# Acids Beside a Nonpolar Patch: Nanobody Edits on a GNAT Acetyltransferase

How does one small surface satisfy negative charges and oily side chains at the same time? That is the problem posed by this site on a GNAT family N-acetyltransferase from Bacillales (the sequence may be one domain of it). Enzymes of this family transfer an acetyl group from acetyl-CoA to an acceptor. A binder here needs positive charge for the acids, nonpolar bulk for the oily patch, and little polar surface left without a partner.

The binder is a nanobody, numbered sequentially along the chain shown. All structures and binding effects described here are computed, not measured, so read them as predictions and not as laboratory results.

Target sequence: MQYYKIDKITKENFGNSFGNIYGIDQFIGETEYWNRGVGTLLVSSVVSFLYEHEKADKVIMDPQVRNLRALRCYEKCGFKKVKILPKHELHEGEYRDCWLIEHTRD

Starting nanobody: QVQLQESGGGLVQPGGSLRLSCAASGFTFSSYNMRWYRQAPGEEREFVAFIYLHDDYTNYADSVKGRFTISRDNGKNTLYLQMNSLKPEDTAVYFCVASRRFRGASWGQGTQVTVSS

Folding the sequences together gives this model.
């Protein structure tokens, strides 16, 4: 699981939010080898770190629409669905729709 | 490593047309969203046009809607900007910009477009 700061161009691309925004990627398959309860703890820990140490105002992710188990996990961590990003990711020769999801401190 | 090279800029009369190209290498072009930005002397870089990674989803700055058309050819790893009805205010260096998902953008070197009498 990696995190990164969202630059101005990327904010403009996704409907613009002001402030210090961070994104979190998960590598497909990383949580498949772990107990699924551990996934919730890992995600929550990264979000807390971004708020406390990187001074994030918002955290976003782009999970595939078909990844229902991951979406459920992220929603339990306080992420909310914002909008569909059609054909956002090329995966194994197929374009995949993704959710834009966000977590805010408030 | 993302490599982007713009071409097709030049001097043109008001009302004229130009077609910009951006050759891409070092990455899977079809997995990247593409944009054109421009920068006039003494100004900040401004958004011009956006195209999704393989589809007709496009978006334009209000100042260029109806005059500019962004397109891509994923088979040739090339991004295009057709610029019609050019005005003096379109004078700028035009940059090709590539990004994947929420990762930071990669920029080309730019090509100069000058619109003057």
């Amino acid at each position: 699981m990696q995190y990164y700061k969202i630059d101005k161009i990327t904010k403009e691309n996704f409907g613009n939010s002001f402030g210090n925004i961070y994104g979190i990627d998960q590598f497909i398959g990383e949580t498949e080898y772990w107990n699924r309860g551990v996934g919730t703890l890992l995600v929550s820990s990264v979000v807390s770190f971004l708020y406390e140490h990187e001074k994030a105002d918002k955290v976003i992710m782009d999970p595939q629409v078909r990844n229902l188990r991951a979406l459920r996990c992220y929603e339990k961590c306080g992420f909310k669905k914002v909008k569909i990003l059609p054909k956002h990711e090329l995966h194994e020769g197929e374009y995949r729709d993704c959710w834009l999801i966000e977590h805010t401190r408030d | 490593q993302v490599q982007l090279q713009e071409s097709g800029g030049g001097l043109v009369q008001p009302g004229g047309s130009l077609r910009l190209s951006c050759a891409a290498s070092g990455f899977t072009f079809s997995s990247y969203n593409m944009r054109w930005y421009r920068q006039a002397p003494g100004e900040e870089r401004e958004f011009v046009a956006f195209i999704y990674l393989h589809d007709d989803y496009t978006n334009y700055a209000d100042s260029v809607k109806g005059r500019f058309t962004i397109s891509r050819d994923n088979g040739k790893n090339t991004l295009y900007l057709q610029m019609n009805s050019l005005k003096p205010e379109d004078t700028a260096v035009y940059f090709c910009v590539a990004s994947r998902r929420f990762r930071g953008a990669s920029w080309g070197q730019g090509t100069q477009v000058t619109v003057s009498s």

On the target, Asp25, Asp62 and Glu89 supply the acids, while Phe14, Ile60, Leu85 and Leu100 supply much of the nonpolar patch. Leu90 and Tyr95 lie toward one side of the site, Ile9 and Asn13 toward another. The starting nanobody is the first baseline, and each mutant is compared with the baseline of the moment.

## F102Y

What happens when binder Phe102, in CDR3, gains a hydroxyl group? In the baseline, its ring sits among target residues Tyr4, Ile6, Thr10, Phe14, Ile60, Met61, Asp62, Leu85, His88 and Leu100.

Predicted binding is weaker, and the baseline stays. The model finds no reliable placement for Tyr102, so its new contacts can't be read. A likely reason is that the added polar group suits these mostly nonpolar surroundings poorly.

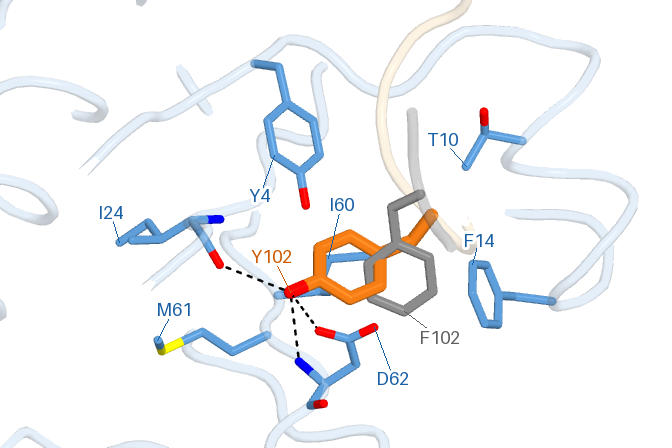
Close-up of F102Y with target residues Tyr4, Phe14, Ile60 and Asp62 among those drawn; the old side chain is gray, the new one orange and the target blue. These views use one predicted model apiece and draw its polar contacts as dashes; the text counts only contacts that most of the models share.

## F50G/V97A

Can the binder do with less bulk at two positions? Phe50, in CDR2, rests against target Asn13, and Val97, in CDR3, only grazes Ile9. F50G removes the first side chain entirely, and V97A trims the second.

The mutant scores below the baseline, which is kept. Neither new residue has a dependable modelled position. Lost nonpolar surface may be the cause, but the two edits are not separated here.

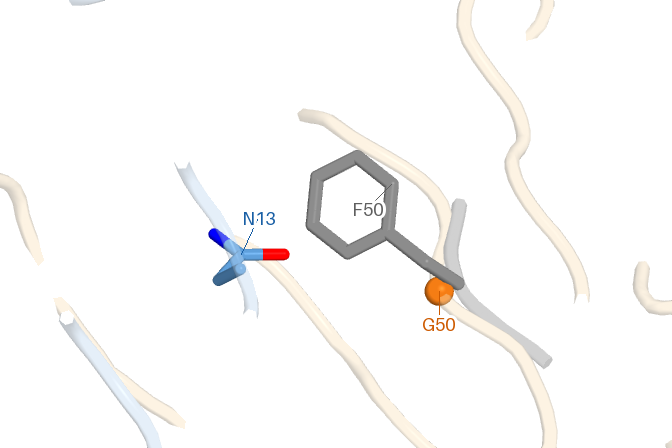
Close-up of F50G with target residue Asn13.

## F102R

With acids close by, could position 102 use a positive charge? F102R replaces the same Phe102 ring, with its broad contacts from Tyr4 to Leu100, with a long, charged side chain.

This edit is predicted to weaken binding, so Phe102 remains. Arg102 can't be placed with confidence. Although Asp62 is near, the charge probably fits badly among so many nonpolar neighbors.

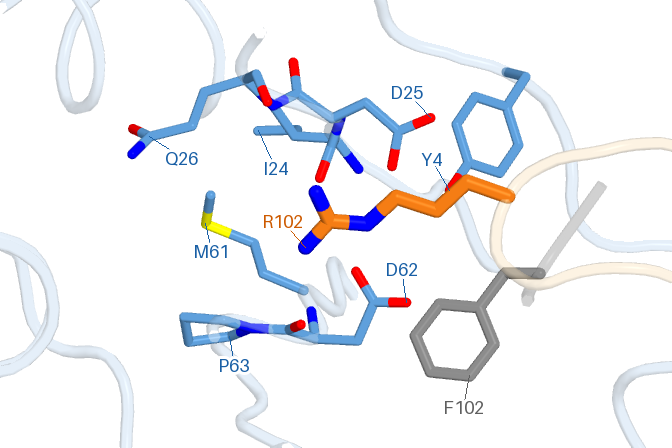
Close-up of F102R, laid onto the earlier design's pose, with target residues Tyr4, Asp25, Met61 and Asp62 among those drawn.

## L53S

Does the CDR2 residue Leu53 need to be nonpolar? Its side chain lies against target His88, Leu90 and Tyr95, and L53S puts a small, polar serine there.

The baseline holds, because the mutant's predicted binding is weaker. Ser53 has no trustworthy modelled contacts. Serine offers much less nonpolar surface than leucine, which is a plausible reason for the loss.

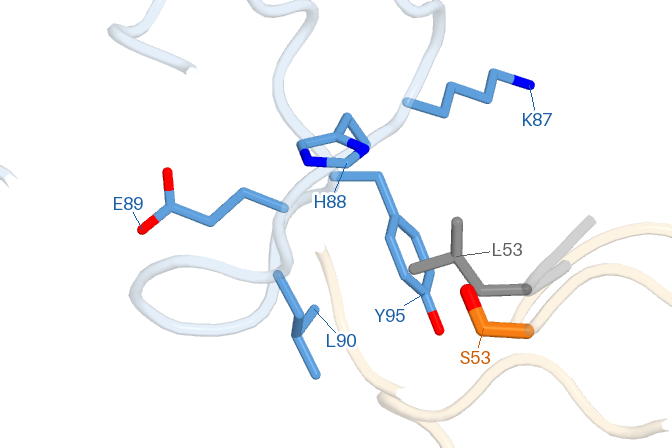
Close-up of L53S with target residues His88, Glu89, Leu90 and Tyr95 among those drawn.

## S31A/S99Q

What do two serines at the edge of the interface contribute, and what could replace them? Ser31, in CDR1, makes only slight contact with target Leu90, and Ser99, in CDR3, has no steady partner. S31A removes a hydroxyl, while S99Q adds a longer polar side chain.

Predicted binding is stronger, and both edits carry forward into the new baseline. Ala31 now rests on Leu90, and Gln99 hydrogen-bonds to Thr10, although the backbone hydrogen bond from binder Ala105 to Asp7 disappears. The gains pair like with like, nonpolar with nonpolar and polar with polar, but the share due to each edit is unknown.

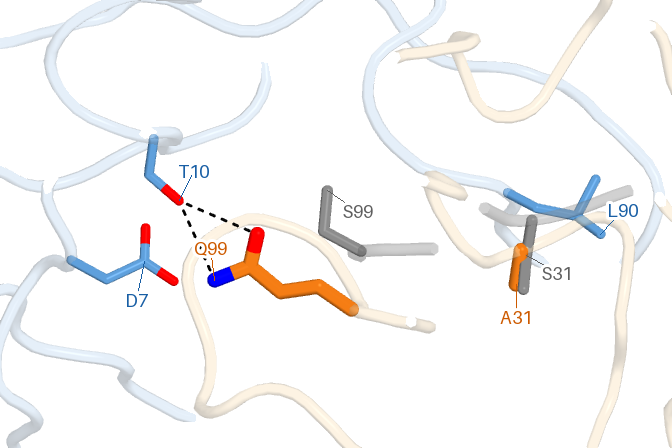
Close-up of S31A/S99Q with target residues Asp7, Thr10 and Leu90.

## R101Y

Can an aromatic ring stand in for the positive charge at position 101? Binder Arg101, in CDR3, forms salt bridges with target Asp25, Asp62 and Glu89 and also lies against His88.

The mutant scores far below the baseline, and Arg101 is retained. The model doesn't settle on a pose for Tyr101. Tyrosine is neutral at ordinary pH, so it can't replace the salt bridges to three acids, and this probably accounts for much of the drop.

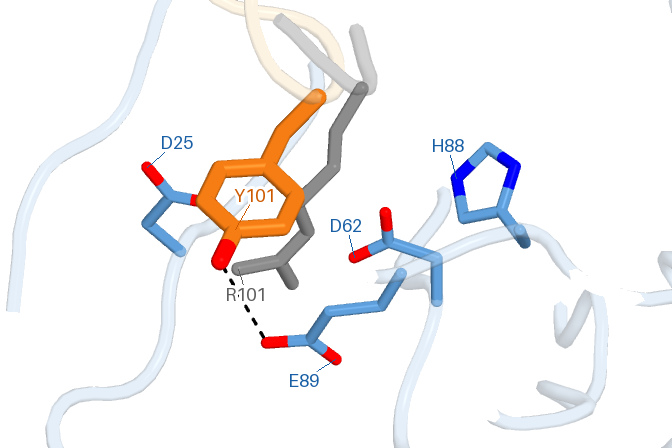
Close-up of R101Y with target residues Asp25, Asp62, His88 and Glu89.

## N33Y

Is there room for an aromatic side chain in CDR1? Binder Asn33 has no steady contact with the target, and N33Y replaces it with a larger residue that still carries a polar group.

The edit is predicted to strengthen binding, and Tyr33 joins the baseline. It lies against Phe14 and His88 and hydrogen-bonds to His88. Arg35 also gains contact with Asn13, while Leu53 gives up its contact with His88. Tyrosine probably helps by offering both a ring and a hydroxyl.

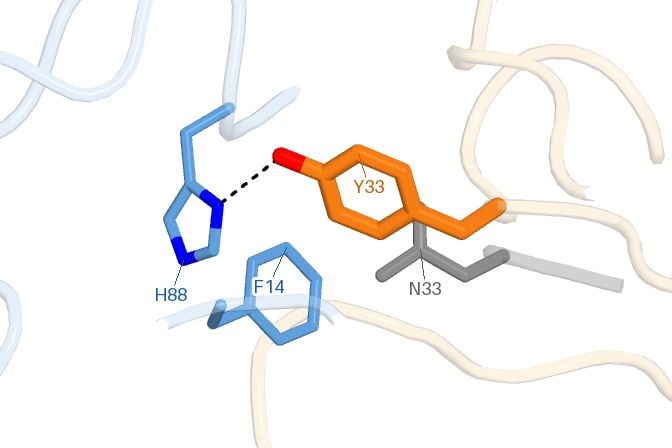
Close-up of N33Y with target residues Phe14 and His88.

## S30N/Y33M

Would a flexible nonpolar side chain serve as well as the ring at position 33? Tyr33 touches Phe14 and His88, with a hydrogen bond to the latter. Y33M is made together with S30N, at a position whose backbone hydrogen-bonds to Tyr95.

Predicted binding is much weaker, so neither edit is kept. Asn30 preserves the backbone hydrogen bond, but Met33 touches only Phe14. Arg35 trades its packing against Asn13 for a hydrogen bond, and Trp107 leaves Ile9. Losing the polar link to His88 may be costly, though S30N could also contribute.

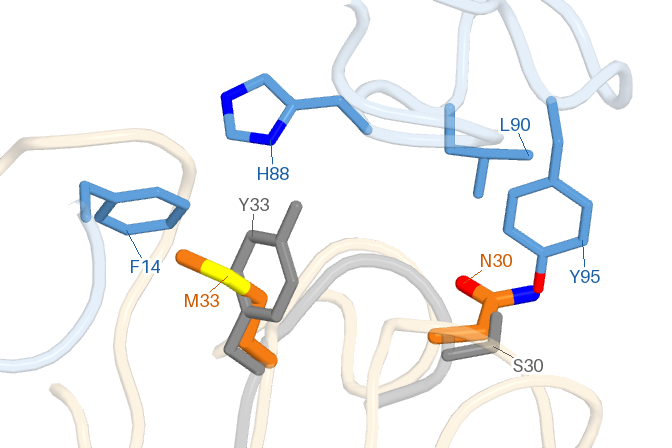
Close-up of S30N/Y33M with target residues Phe14, His88, Leu90 and Tyr95.

## R35E/V97L

What if the charge at position 35 is reversed? Binder Arg35, in CDR1, sits against target Ile9 and Asn13. R35E is joined by V97L, which enlarges a side chain that just reaches Ile9.

This mutant falls far below the baseline, which is unchanged. Neither Glu35 nor Leu97 is placed reliably. On a site with several acids, swapping a positive charge for a negative one is a likely problem, although V97L is not tested apart from it.

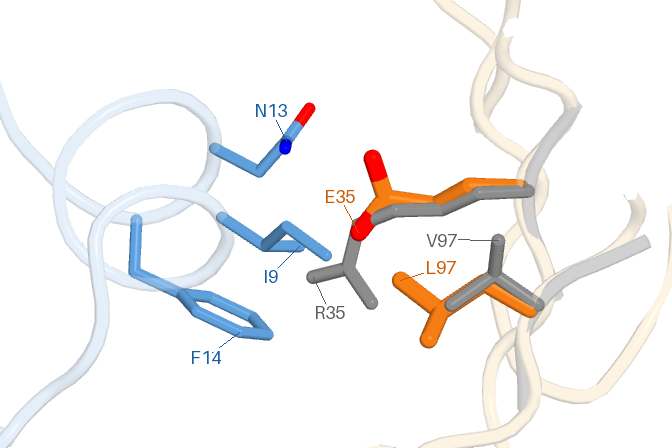
Close-up of R35E/V97L, laid onto the earlier design's pose, with target residues Ile9, Asn13 and Phe14.

## T28Y/Y33V

Can the ring be moved from one part of CDR1 to another? T28Y introduces tyrosine where Thr28 has only a light touch on Leu90, while Y33V removes the tyrosine that meets Phe14 and His88.

A large drop in predicted binding follows, and the baseline keeps Thr28 and Tyr33. Neither replacement has a clear modelled pose. Valine has no ring and can't hydrogen-bond through its side chain, which may explain part of the loss, but T28Y may matter too.

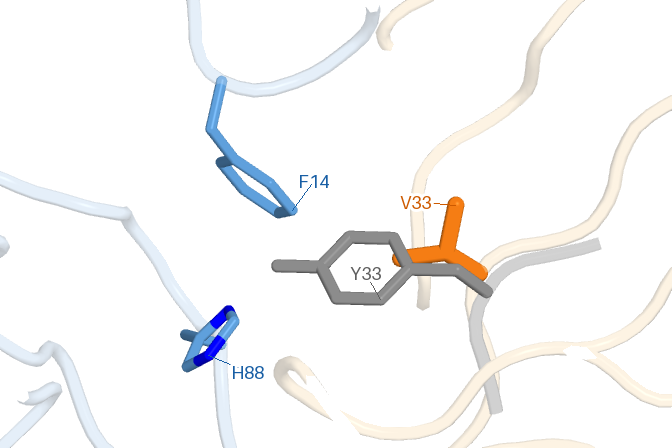
Close-up of Y33V with target residues Phe14 and His88.

## L53S on the newer baseline

Now that Tyr33 is present, does Leu53 still matter? Its contact has narrowed to target Tyr95, and L53S is tried again in this changed setting.

Once more the mutant's predicted binding is weaker, and Leu53 stays. Ser53 makes only marginal contact with Lys87 and Tyr95, even as Arg35 gains a hydrogen bond to Asn13. The smaller nonpolar surface again offers a simple explanation.

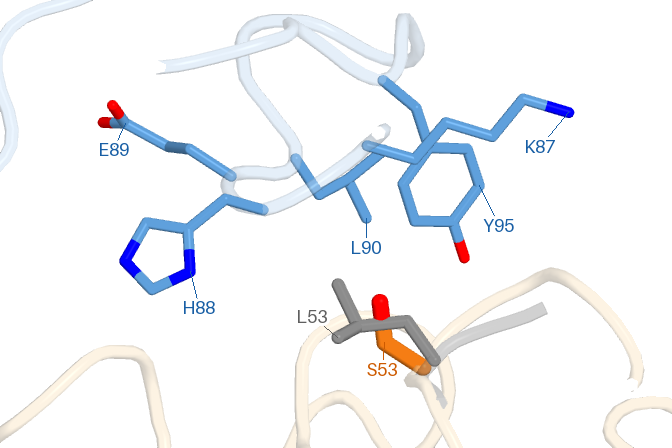
Close-up of L53S on the newer baseline with target residues Lys87, His88, Glu89 and Tyr95 among those drawn.

## Y52V/Q99H

Can the edges of CDR2 and CDR3 be reshaped together? Tyr52 lightly meets target Pro86, while Gln99 hydrogen-bonds to Thr10. Y52V removes a ring, and Q99H introduces one.

The pair scores below the baseline and is dropped. Val52 has no steady contact, and His99 lies against Asn13 and Phe14 without the hydrogen bond to Thr10. Arg35 does gain one to Asn13. The lost polar link may outweigh the new packing, but the edits can't be judged separately.

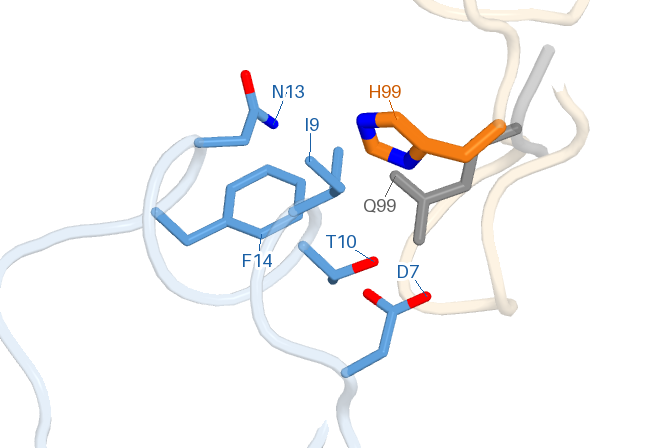
Close-up of Q99H with target residues Asp7, Thr10, Asn13 and Phe14 among those drawn.

## S30R

Can position 30 do more than offer its backbone? Ser30 hydrogen-bonds to target Tyr95 through the backbone alone, and S30R adds a long, positively charged side chain.

Predicted binding is stronger, so Arg30 enters the baseline. The backbone hydrogen bond remains, the new side chain lies along Leu90, and Arg35 gains a hydrogen bond to Asn13. The extra reach of arginine is the likely benefit.

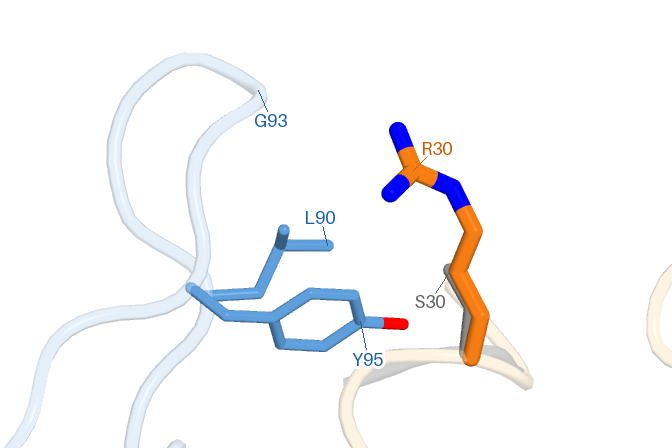
Close-up of S30R with target residues Leu90, Gly93 and Tyr95.

## R30K/L53M

Are close chemical relatives interchangeable here? R30K keeps the positive charge beside Leu90, and L53M keeps a nonpolar side chain against Tyr95.

The mutant is predicted to bind more weakly than the baseline, which stands. Lys30 retains both of Arg30's contacts, and Met53 even adds His88, while Phe50 loses contact with Phe14. These changes don't clearly explain the result, nor show which edit is responsible.

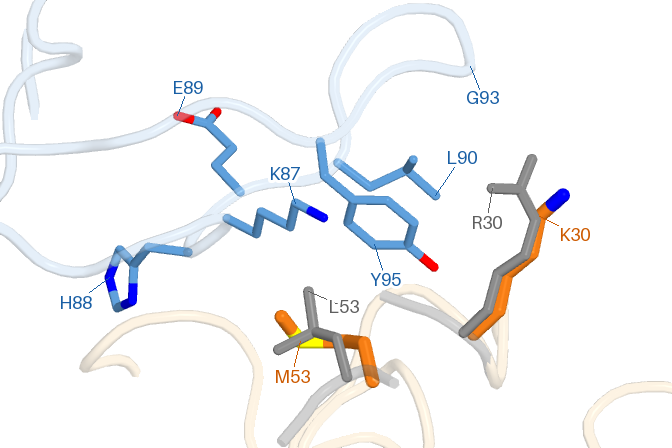
Close-up of R30K/L53M with target residues His88, Leu90, Gly93 and Tyr95 among those drawn.

## D55G/F102L

Must the nonpolar residue at position 102 be aromatic? Phe102 still spans Tyr4, Thr10, Phe14, Ile60, Asp62, Leu85, His88 and Leu100. F102L comes with D55G, at a CDR2 position without a steady target contact.

The combination scores above the baseline and replaces it. Leu102 touches fewer residues, namely Thr10, Phe14, Asp62 and His88. Ala105 regains its backbone hydrogen bond to Asp7, while Phe50 leaves Asn13. Leucine does keep the position nonpolar, but the contacts don't account for the gain, and either edit could be behind it.

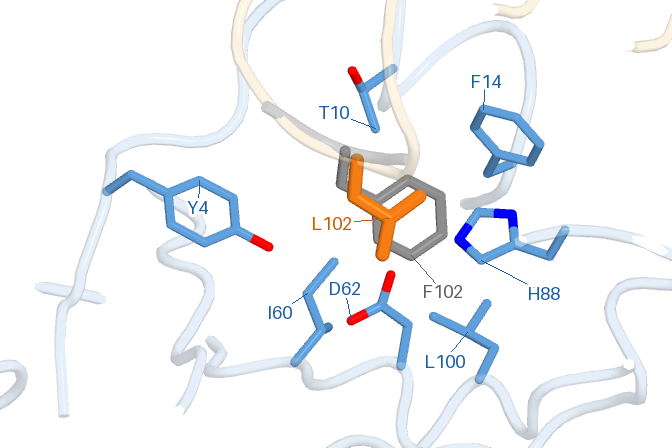
Close-up of F102L with target residues Phe14, Ile60, Asp62 and His88 among those drawn.

## H54A/G104P

What follows from trimming CDR2 while stiffening CDR3? His54 lies against target Lys87 and Tyr95, and Gly104 just reaches Asp7. H54A shortens the first side chain, and G104P restricts the backbone at the second.

The pair is predicted to strengthen binding, and both edits are adopted. Ala54 keeps only Tyr95, Pro104 rests on Tyr4, and Leu53 gains contact with Glu89. Proline's added nonpolar surface may help, but the edits are not tested singly.

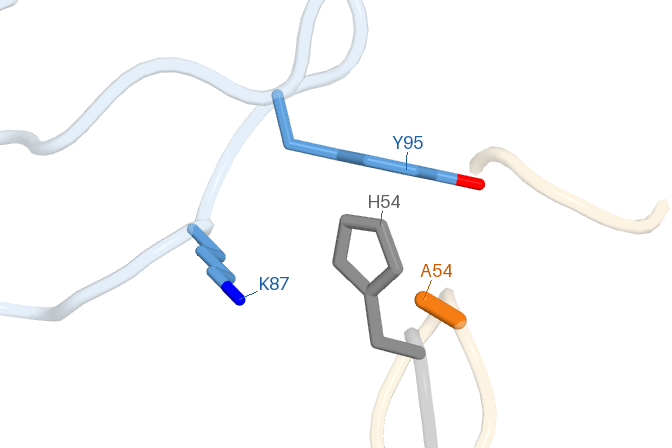
Close-up of H54A with target residues Lys87 and Tyr95.

## The final design

The H54A/G104P mutant is the best design overall, and its predicted binding is far stronger than the start's. Compared with that start, it carries S30R, S31A, N33Y, H54A, D55G, S99Q, F102L and G104P.

Final nanobody: QVQLQESGGGLVQPGGSLRLSCAASGFTFRAYYMRWYRQAPGEEREFVAFIYLAGDYTNYADSVKGRFTISRDNGKNTLYLQMNSLKPEDTAVYFCVAQRRLRPASWGQGTQVTVSS

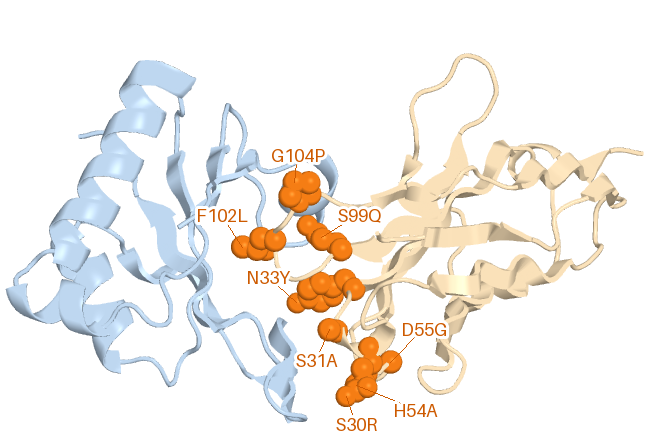
The whole final complex, with the target pale blue, the binder pale orange and the side chains that differ from the start shown as orange spheres.

## What this target wants from a binder

The predictions favor a positive anchor in CDR3. Arg101 faces Asp25, Asp62 and Glu89 in the starting pose, and a neutral tyrosine there is heavily penalized. Arg103 also forms a salt bridge with Asp25 in the final model, though no edit tests it.

Beside that anchor, position 102 favors a nonpolar side chain. Tyrosine and arginine both do worse than phenylalanine, while leucine is accepted in a winning pair with D55G. Position 53 favors leucine: serine loses on two baselines, and methionine loses alongside R30K.

In CDR1, Tyr33 suits Phe14 and His88 by combining a ring with a hydrogen bond. Methionine and valine both do much worse, each with a second edit present. Arg30 adds reach along Leu90, whereas lysine's value is unresolved. Arg35 appears worth keeping near Ile9 and Asn13, since its one replacement, a glutamate paired with V97L, fares badly.

At the edges, Gln99 offers Thr10 a hydrogen bond, and Ala31 and Pro104 add small nonpolar contacts. All three arrive in pairs, so their separate worth is uncertain. The predictions advise against polar groups at position 102, lost charge at 101, and shrinking Leu53. They also give reason for caution about removing Phe50, which is tested only together with V97A.